# Fitting a nanobody to a mixed surface of helix and strand

How can a binder cover greasy side chains while also satisfying acidic groups and exposed backbone? That is the problem posed by this site on a DUF4286 domain-containing protein from Sporocytophaga. All structures and changes in binding here come from computation, not experiment.

Target: MIIYNLTLVSLPEIQTKVLSEIKSNYIPALQKNKHGLNHKVMKVLSGEGNESTFALQVSFESQDNYISFIDTYEYILIEEIQKKFPNQVMPFATLLEEL

Starting nanobody: QVQLVESGGGLVQPGGSLRLSCAASGFILSRLDMGWFRQDPGKEREFVAALPRYTSNSAYADSVKGRFTISRDNAKNTLYLQMNNPKPEDTAVYYCARFLSYHFPDSPKFIVYWGQGTQVTVSS

The two are predicted to dock like this:
């Protein structure tokens, strides 16, 4: 299982709105467009600071499914985030393998 | 079909400059994690530089930091490597590459696509 892990860093004052968008818009759009098998949102636990961080995880059956997602849809997801939160949310993606 | 084509290689004097280009067809470079590798004959390909798809956090091998700059022109769908102050040890075939994922891109085994390569020779 290949996991696309999208980290979203934002200021604490917008964290409720960011989480609402993930749950109400980004995950449902991924599901509607049939990208990924499982969709999770998690909060990254950290010490006191001036940042709030969520992880949106999308699982794929194969590297080819992940590559296709990057080629065809991920840029749309990123553009929607940047349009809704201009200069307020910093996206960062990593690729994980479930053992 | 996907194709990466490098150009701009050639002979350069130490202390000069050279700009490599990577033209892409079949995909849009701004959506992808891209980079440059290089290879001496009989050796493995070595990481040079990487540019992630939606941040400005480029990464460089220690041997080229401060001398080489990776960049992208979205309008031309072209990736560049600006080589300033090249040294004889920079002589190699340079390859444009698409990464599977951008994190610590120091291994060629995590490359999705390779270009054809372009020779750079720095005179000694």
């Amino acid at each position: 299982m290949i996991i696309y892990n999208l980290t979203l860093v934002s200021l604490p004052e917008i964290q409720t709105k960011v989480l609402s968008e993930i749950k109400s818009n980004y995950i449902p759009a991924l599901q509607k467009n049939k990208h990924g098998l499982n969709h999770k949102v998690m909060k990254v636990l950290s010490g006191e600071g001036n940042e709030s961080t969520f992880a949106l995880q999308v699982s794929f059956e194969s590297q080819d499914n992940y590559i296709s997602f990057i080629d065809t849809y991920e840029y749309i997801l990123i553009e929607e985030i940047q349009k809704k939160f201009p200069n307020q949310v910093m996206p960062f993606a990593t690729l994980l393998e479930e053992l | 079909q996907v194709q990466l084509v490098e150009s701009g290689g050639g002979l350069v004097q130490p202390g000069g400059s050279l700009r490599l280009s990577c033209a892409a067809s079949g995909f849009i470079l701004s959506r992808l994690d891209m980079g440059w590798f290089r290879q001496d004959p009989g050796k493995e390909r070595e990481f040079v530089a990487a540019l992630p798809r939606y941040t400005s956090n480029s990464a460089y091998a220690d041997s080229v930091k401060g001398r080489f700059t990776i960049s992208r022109d979205n309008a031309k769908n072209t990736l560049y490597l600006q080589m300033n102050n090249p040294k004889p040890e920079d002589t190699a075939v340079y390859y444009c590459a698409r990464f599977l994922s951008y994190h610590f891109p120091d291994s060629p085994k995590f490359i999705v696509y390779w270009g054809q390569g372009t020779q750079v020779t720095v005179s000694s």

Numbering is sequential along each chain, not by an antibody scheme. Mutations are always in the nanobody, and each mutant is made from and compared with the best design so far, the incumbent.

## Mutant 1

Q: CDR1's Leu32 grazes target Ile70 and Asp71. CDR3's Leu100 packs against target Gln63, Tyr66, Ile67 and Leu95, its backbone hydrogen-bonding to Tyr66. What does p.Leu32Lys/p.Leu100Ile do?

A: Predicted affinity decreases. Lys32 gains a salt bridge to target Asp71, but Ile100 loses Leu95 and the hydrogen bond, and binder Val112 leaves target Ile67. These losses may outweigh the new bridge.

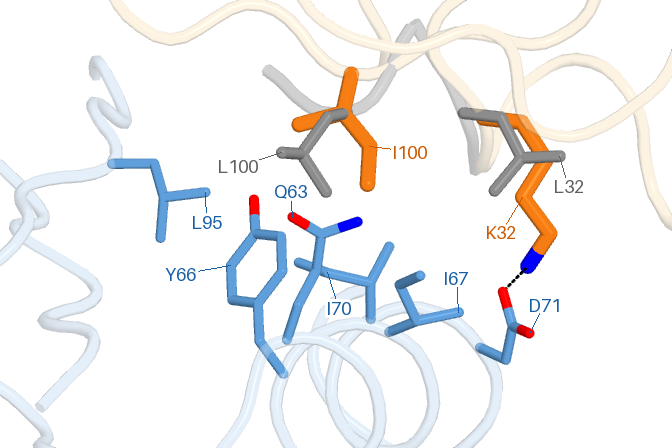
Mutations p.Leu32Lys/p.Leu100Ile near target Tyr66, Asp71 and Leu95, with old side chains gray, new ones orange and target residues blue. The close-ups each come from a single predicted structure, whose polar contacts are dashed; some don't hold up in repeat predictions, and the text doesn't count them.

## Mutant 2

Q: Neither Phe104 nor Asp106, in CDR3, steadily contacts the target. What about p.Phe104Leu/p.Asp106Glu?

A: Predicted affinity is higher, making this the incumbent. Leu104 only brushes target Leu95 and Glu106 finds no steady partner, so contacts do not explain the gain.

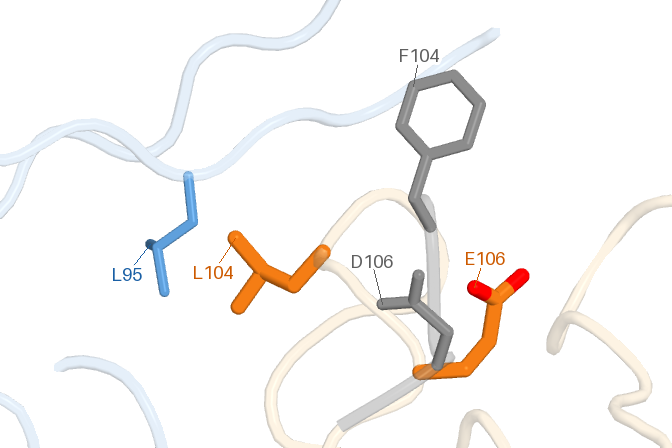
Mutations p.Phe104Leu/p.Asp106Glu with target Leu95, the old binder overlaid on the new pose.

## Mutant 3

Q: Leu100 lies against the target's helix and Leu95, which Leu104 also brushes. How does p.Leu100Gly/p.Leu104Phe fare?

A: It is a far poorer predicted binder, with no reliable pose. Phe104 was tolerated at the start, so suspicion falls on glycine, which removes leucine's hydrophobic packing.

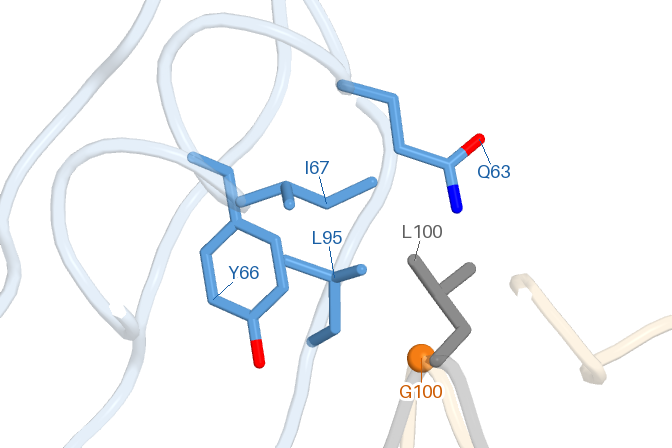
Mutation p.Leu100Gly near target Tyr66, Ile67 and Leu95.

## Mutant 4

Q: Leu32 skims target Ile70 and Asp71; CDR3's Ser101 skims target Tyr66, Ala93 and Leu95. What follows from p.Leu32Asp/p.Ser101Asp?

A: Predicted affinity decreases sharply. Asp101 packs against target Leu95 and hydrogen-bonds to its backbone, but Asp32 sits near target Asp71, where like charges probably repel.

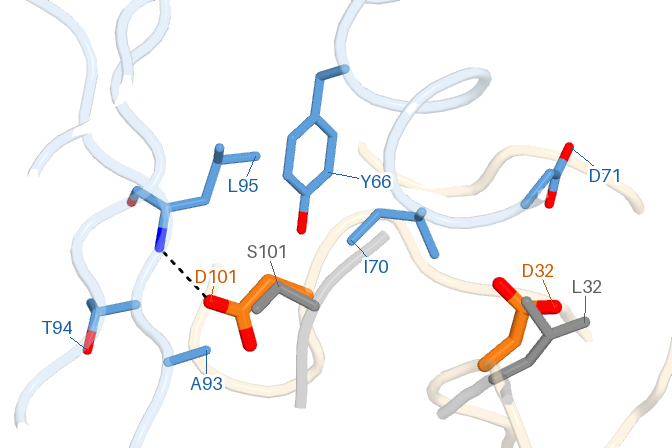
Mutations p.Leu32Asp/p.Ser101Asp near target Asp71 and Leu95.

## Mutant 5

Q: CDR2's Arg53 forms a salt bridge with target Glu74, while Leu32 lightly meets target Ile70 and Asp71. What does p.Leu32Phe/p.Arg53Phe bring?

A: Predicted affinity is much lower, and the docking is uncertain. Phenylalanine cannot replace the charge pair, and a ring may also crowd position 32.

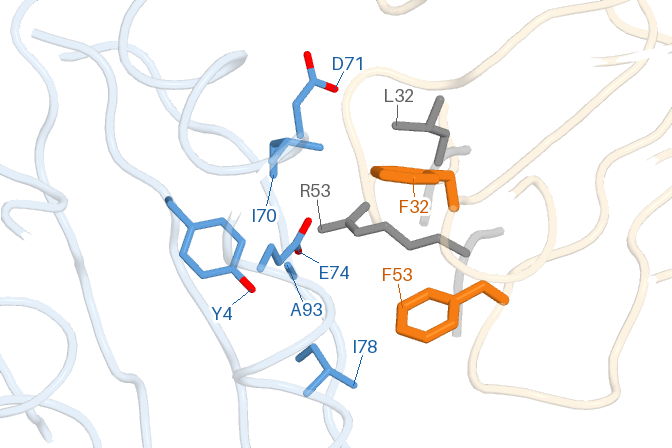
Mutations p.Leu32Phe/p.Arg53Phe near target Ile70, Asp71 and Glu74.

## Mutant 6

Q: CDR2's Tyr54 packs against target Ile78 and Pro91 and hydrogen-bonds to Ala93's backbone; Leu32 grazes target Ile70 and Asp71. What about p.Leu32Val/p.Tyr54Phe?

A: This is a better predicted binder and the new incumbent. Val32 keeps the light contact, Phe54 packs against target Glu74, Ile78, Phe92 and Ala93, and binder Arg31 gains a hydrogen bond to target Asp71's backbone. Together these may repay the lost hydroxyl.

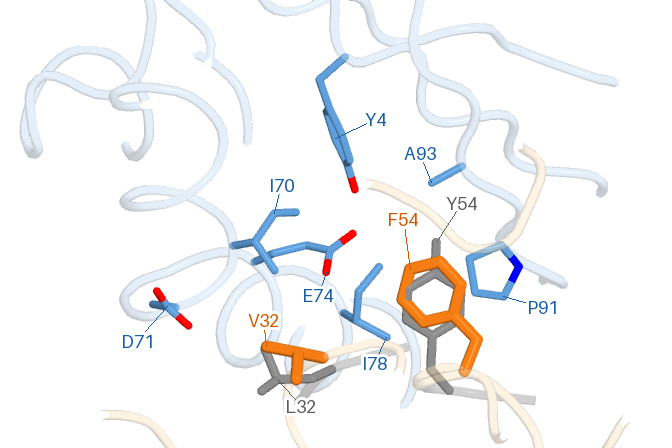
Mutations p.Leu32Val/p.Tyr54Phe near target Asp71, Glu74, Ile78 and Ala93.

## Mutant 7

Q: Phe54 sits between the target's helix and strand, and CDR3's Arg98 pairs with target Asp71. How does p.Phe54Met/p.Arg98His fare?

A: Predicted affinity decreases greatly, and no dependable pose emerges. Histidine, shorter and mostly neutral, probably cannot keep the salt bridge, though this pair alone cannot assign blame.

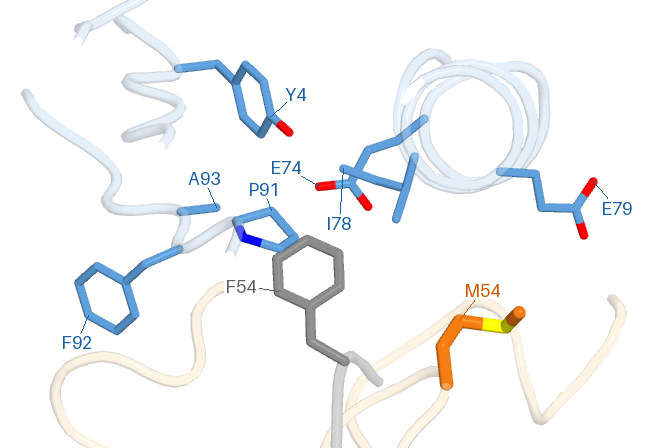
Mutation p.Phe54Met overlaid on the earlier pose, near target Ile78, Phe92 and Ala93.

## Mutant 8

Q: Val32 grazes target Ile70 and Asp71. CDR3's His103 packs against target Thr94 and Leu95, hydrogen-bonding to the latter's backbone. What does p.Val32Tyr/p.His103Asp do?

A: Predicted affinity is far lower. Tyr32 packs against both neighbours and hydrogen-bonds to target Asp71, while Asp103 keeps the backbone bond but loses Leu95 packing. Binder Arg31 loses its bond to target Tyr75, and Val112 leaves target Ile67, suggesting that tyrosine's bulk shifts the fit.

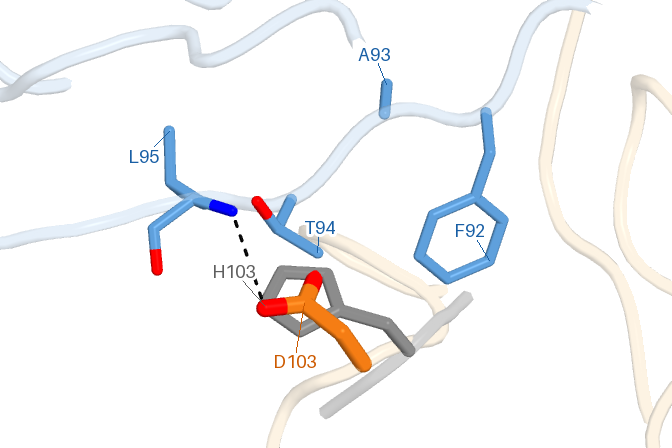
Mutation p.His103Asp near target Thr94 and Leu95.

## Mutant 9

Q: Arg53 pairs with target Glu74, and Leu100 nestles among target Tyr66, Ile67 and Leu95. What follows from p.Arg53Asn/p.Leu100Arg?

A: A much poorer predicted binder results, with its placement unresolved. Removing a charge partner or pushing charge into a greasy patch could each be responsible.

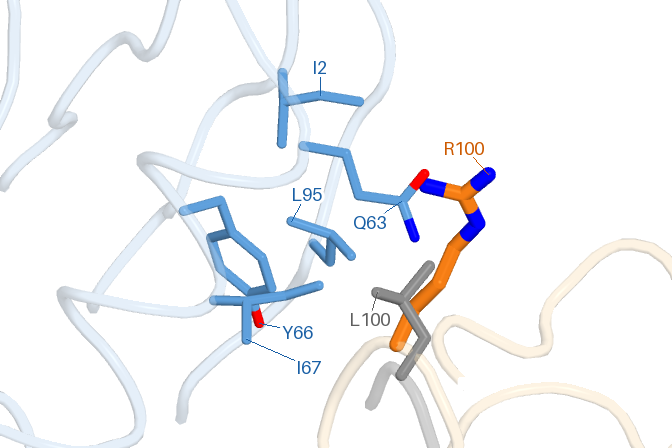
Mutation p.Leu100Arg near target Tyr66, Ile67 and Leu95.

## Mutant 10

Q: CDR1's Arg31 packs against target Tyr75 and hydrogen-bonds to it and to Asp71's backbone. Phe54 covers target Glu74, Ile78, Phe92 and Ala93. What about p.Arg31Asn/p.Phe54His?

A: Predicted affinity is lower. Asn31 retains only the packing. His54 hydrogen-bonds to target Glu74 and packs along the helix but abandons the strand. Either loss could matter.

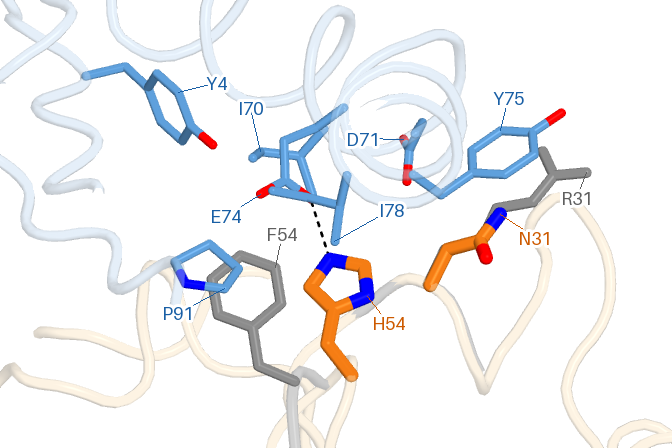
Mutations p.Arg31Asn/p.Phe54His near target Asp71, Glu74, Tyr75 and Ile78.

## Mutant 11

Q: Arg98 pairs with target Asp71, and Leu100 packs around target Tyr66 and Ile67. What does p.Arg98Ile/p.Leu100Trp bring?

A: Predicted affinity decreases steeply, leaving no trustworthy pose. Isoleucine cannot form a salt bridge, and tryptophan may overfill leucine's space.

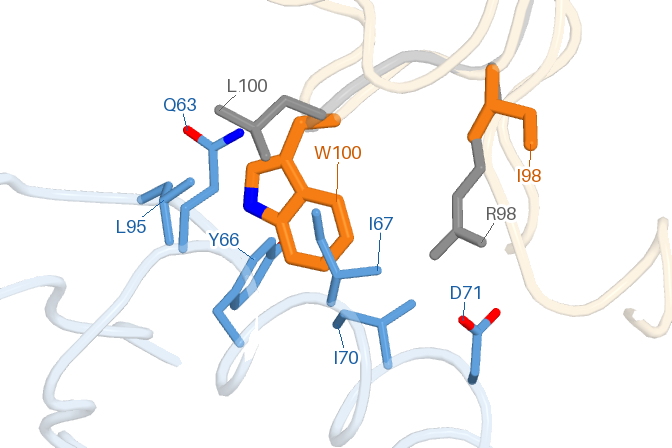
Mutations p.Arg98Ile/p.Leu100Trp overlaid on the earlier pose, near target Tyr66, Ile67 and Asp71.

## Mutant 12

Q: Arg31 hydrogen-bonds to target Asp71 and Tyr75, while Ser101 rests against target Leu95. How does p.Arg31Ile/p.Ser101Lys fare?

A: It is a far poorer predicted binder, without a settled pose. Isoleucine's side chain cannot hydrogen-bond, and lysine may be too long to fit beside the strand.

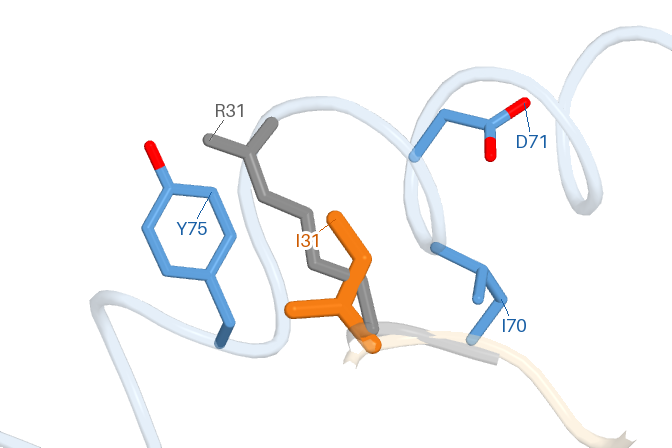
Mutation p.Arg31Ile overlaid on the earlier pose, near target Ile70, Asp71 and Tyr75.

## Mutant 13

Q: His103 contacts target Thr94 and Leu95, and CDR3's Val112 packs against target Ile67. What does p.His103Tyr/p.Val112Ile do?

A: Predicted affinity is essentially unchanged, so the incumbent stays. Tyr103 keeps target Thr94 and trades its Leu95 contacts for Phe92, apparently an even exchange. Ile112 still meets target Ile67.

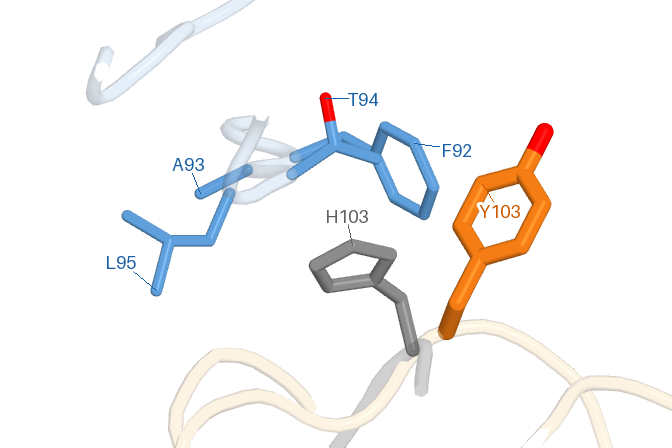
Mutation p.His103Tyr near target Phe92, Thr94 and Leu95.

## Mutant 14

Q: Arg31 engages target Asp71 and Tyr75; Phe54 spans target Glu74, Ile78, Phe92 and Ala93. What follows from p.Arg31Gln/p.Phe54Ile?

A: Predicted affinity decreases. Gln31 packs against target Tyr75 without hydrogen bonds, and Ile54 reaches only target Pro91. Both side chains may be too short.

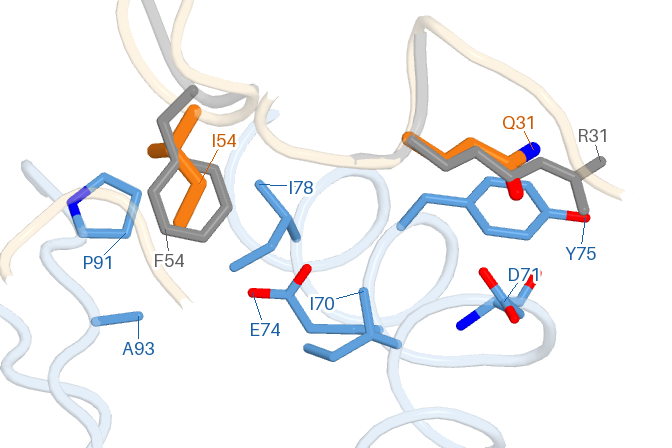
Mutations p.Arg31Gln/p.Phe54Ile near target Tyr75, Ile78 and Pro91.

## Mutant 15

Q: Phe54 spans the target's helix and strand, and Ser101 leans against target Leu95. What about p.Phe54Met/p.Ser101Asn?

A: Predicted affinity increases, and this becomes the incumbent. Flexible Met54 keeps phenylalanine's partners and adds target Leu6 and Pro91. Asn101 hydrogen-bonds to target Tyr66 and Ala93's backbone. Either may contribute, and methionine's fit here points to His98 as the problem in mutant 7.

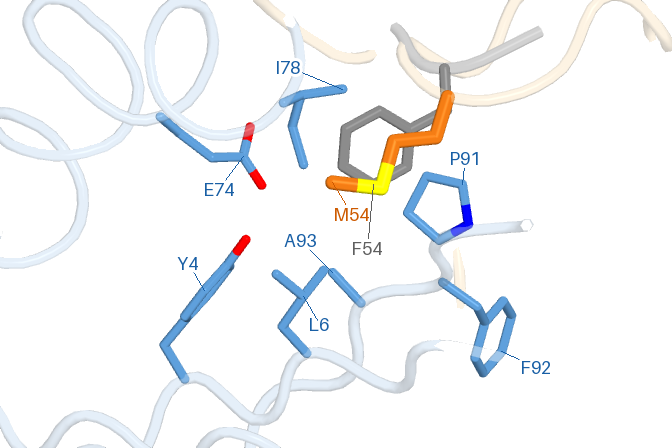
Mutation p.Phe54Met near target Leu6, Ile78, Pro91 and Phe92.

## Mutant 16

Q: Arg98 pairs with target Asp71, and Leu104 brushes target Leu95. How does p.Arg98Lys/p.Leu104Arg fare?

A: Predicted affinity is much lower, and the pose is doubtful. Charge alone may not replace arginine's reach and forked tip, though Arg104 could also be at fault.

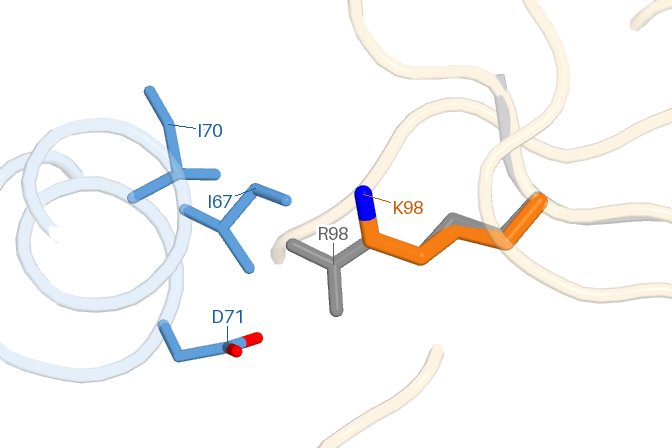
Mutation p.Arg98Lys overlaid on the earlier pose, near target Ile67, Ile70 and Asp71.

## Mutant 17

Q: Arg53 packs against and pairs with target Glu74, while His103 now only skims target Ala93 and Thr94. What does p.Arg53Lys/p.His103Gly do?

A: It is a poorer predicted binder. Lys53 keeps the salt bridge and Gly103 grazes target Phe92 and Ala93, but binder Met54 loses target Leu6 and Glu74. Either mutation might loosen that packing.

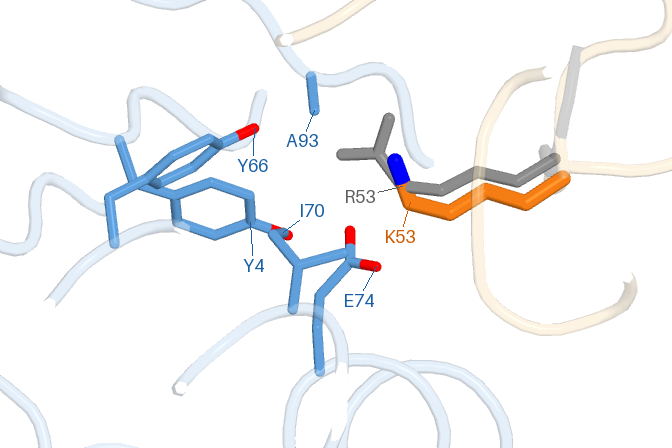
Mutation p.Arg53Lys near target Ile70, Glu74 and Ala93.

## The resulting design

Mutant 15 is the best overall, a far better predicted binder than the start, with a confidently modelled interface. It carries p.Leu32Val/p.Tyr54Met/p.Ser101Asn/p.Phe104Leu/p.Asp106Glu.

Final nanobody: QVQLVESGGGLVQPGGSLRLSCAASGFILSRVDMGWFRQDPGKEREFVAALPRMTSNSAYADSVKGRFTISRDNAKNTLYLQMNNPKPEDTAVYYCARFLNYHLPESPKFIVYWGQGTQVTVSS

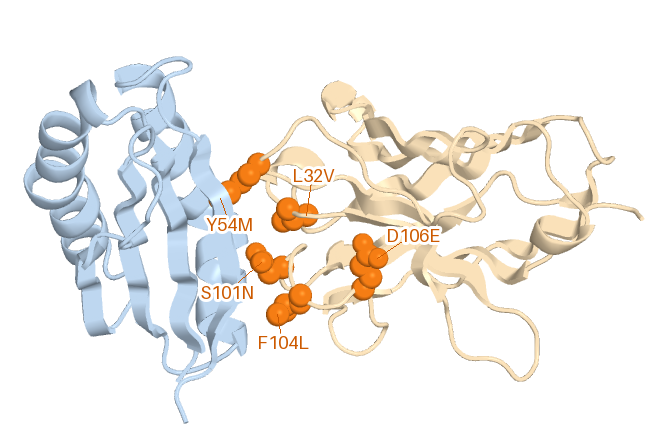
The final complex, with the target pale blue, the binder pale orange and side chains differing from the start as orange spheres.

## What this target wants

Because mutations came in pairs, individual preferences are inferences. The predictions favor arginines along the acidic helix: binder Arg53 for target Glu74, Arg98 for target Asp71, and Arg31 for target Tyr75 and Asp71's backbone.

They also favor well-fitted hydrophobic side chains: Leu100 against target Tyr66, Ile67 and Leu95; methionine or phenylalanine at 54, spanning helix and strand; and valine or isoleucine at 112, against target Ile67. Asparagine suits binder position 101, linking target Tyr66 and Ala93, while 103 appears to accept histidine or tyrosine.

The predictions argue against acidic or aromatic side chains at binder position 32, where small valine fits, and against replacing Leu100 or those arginines, even with similar residues.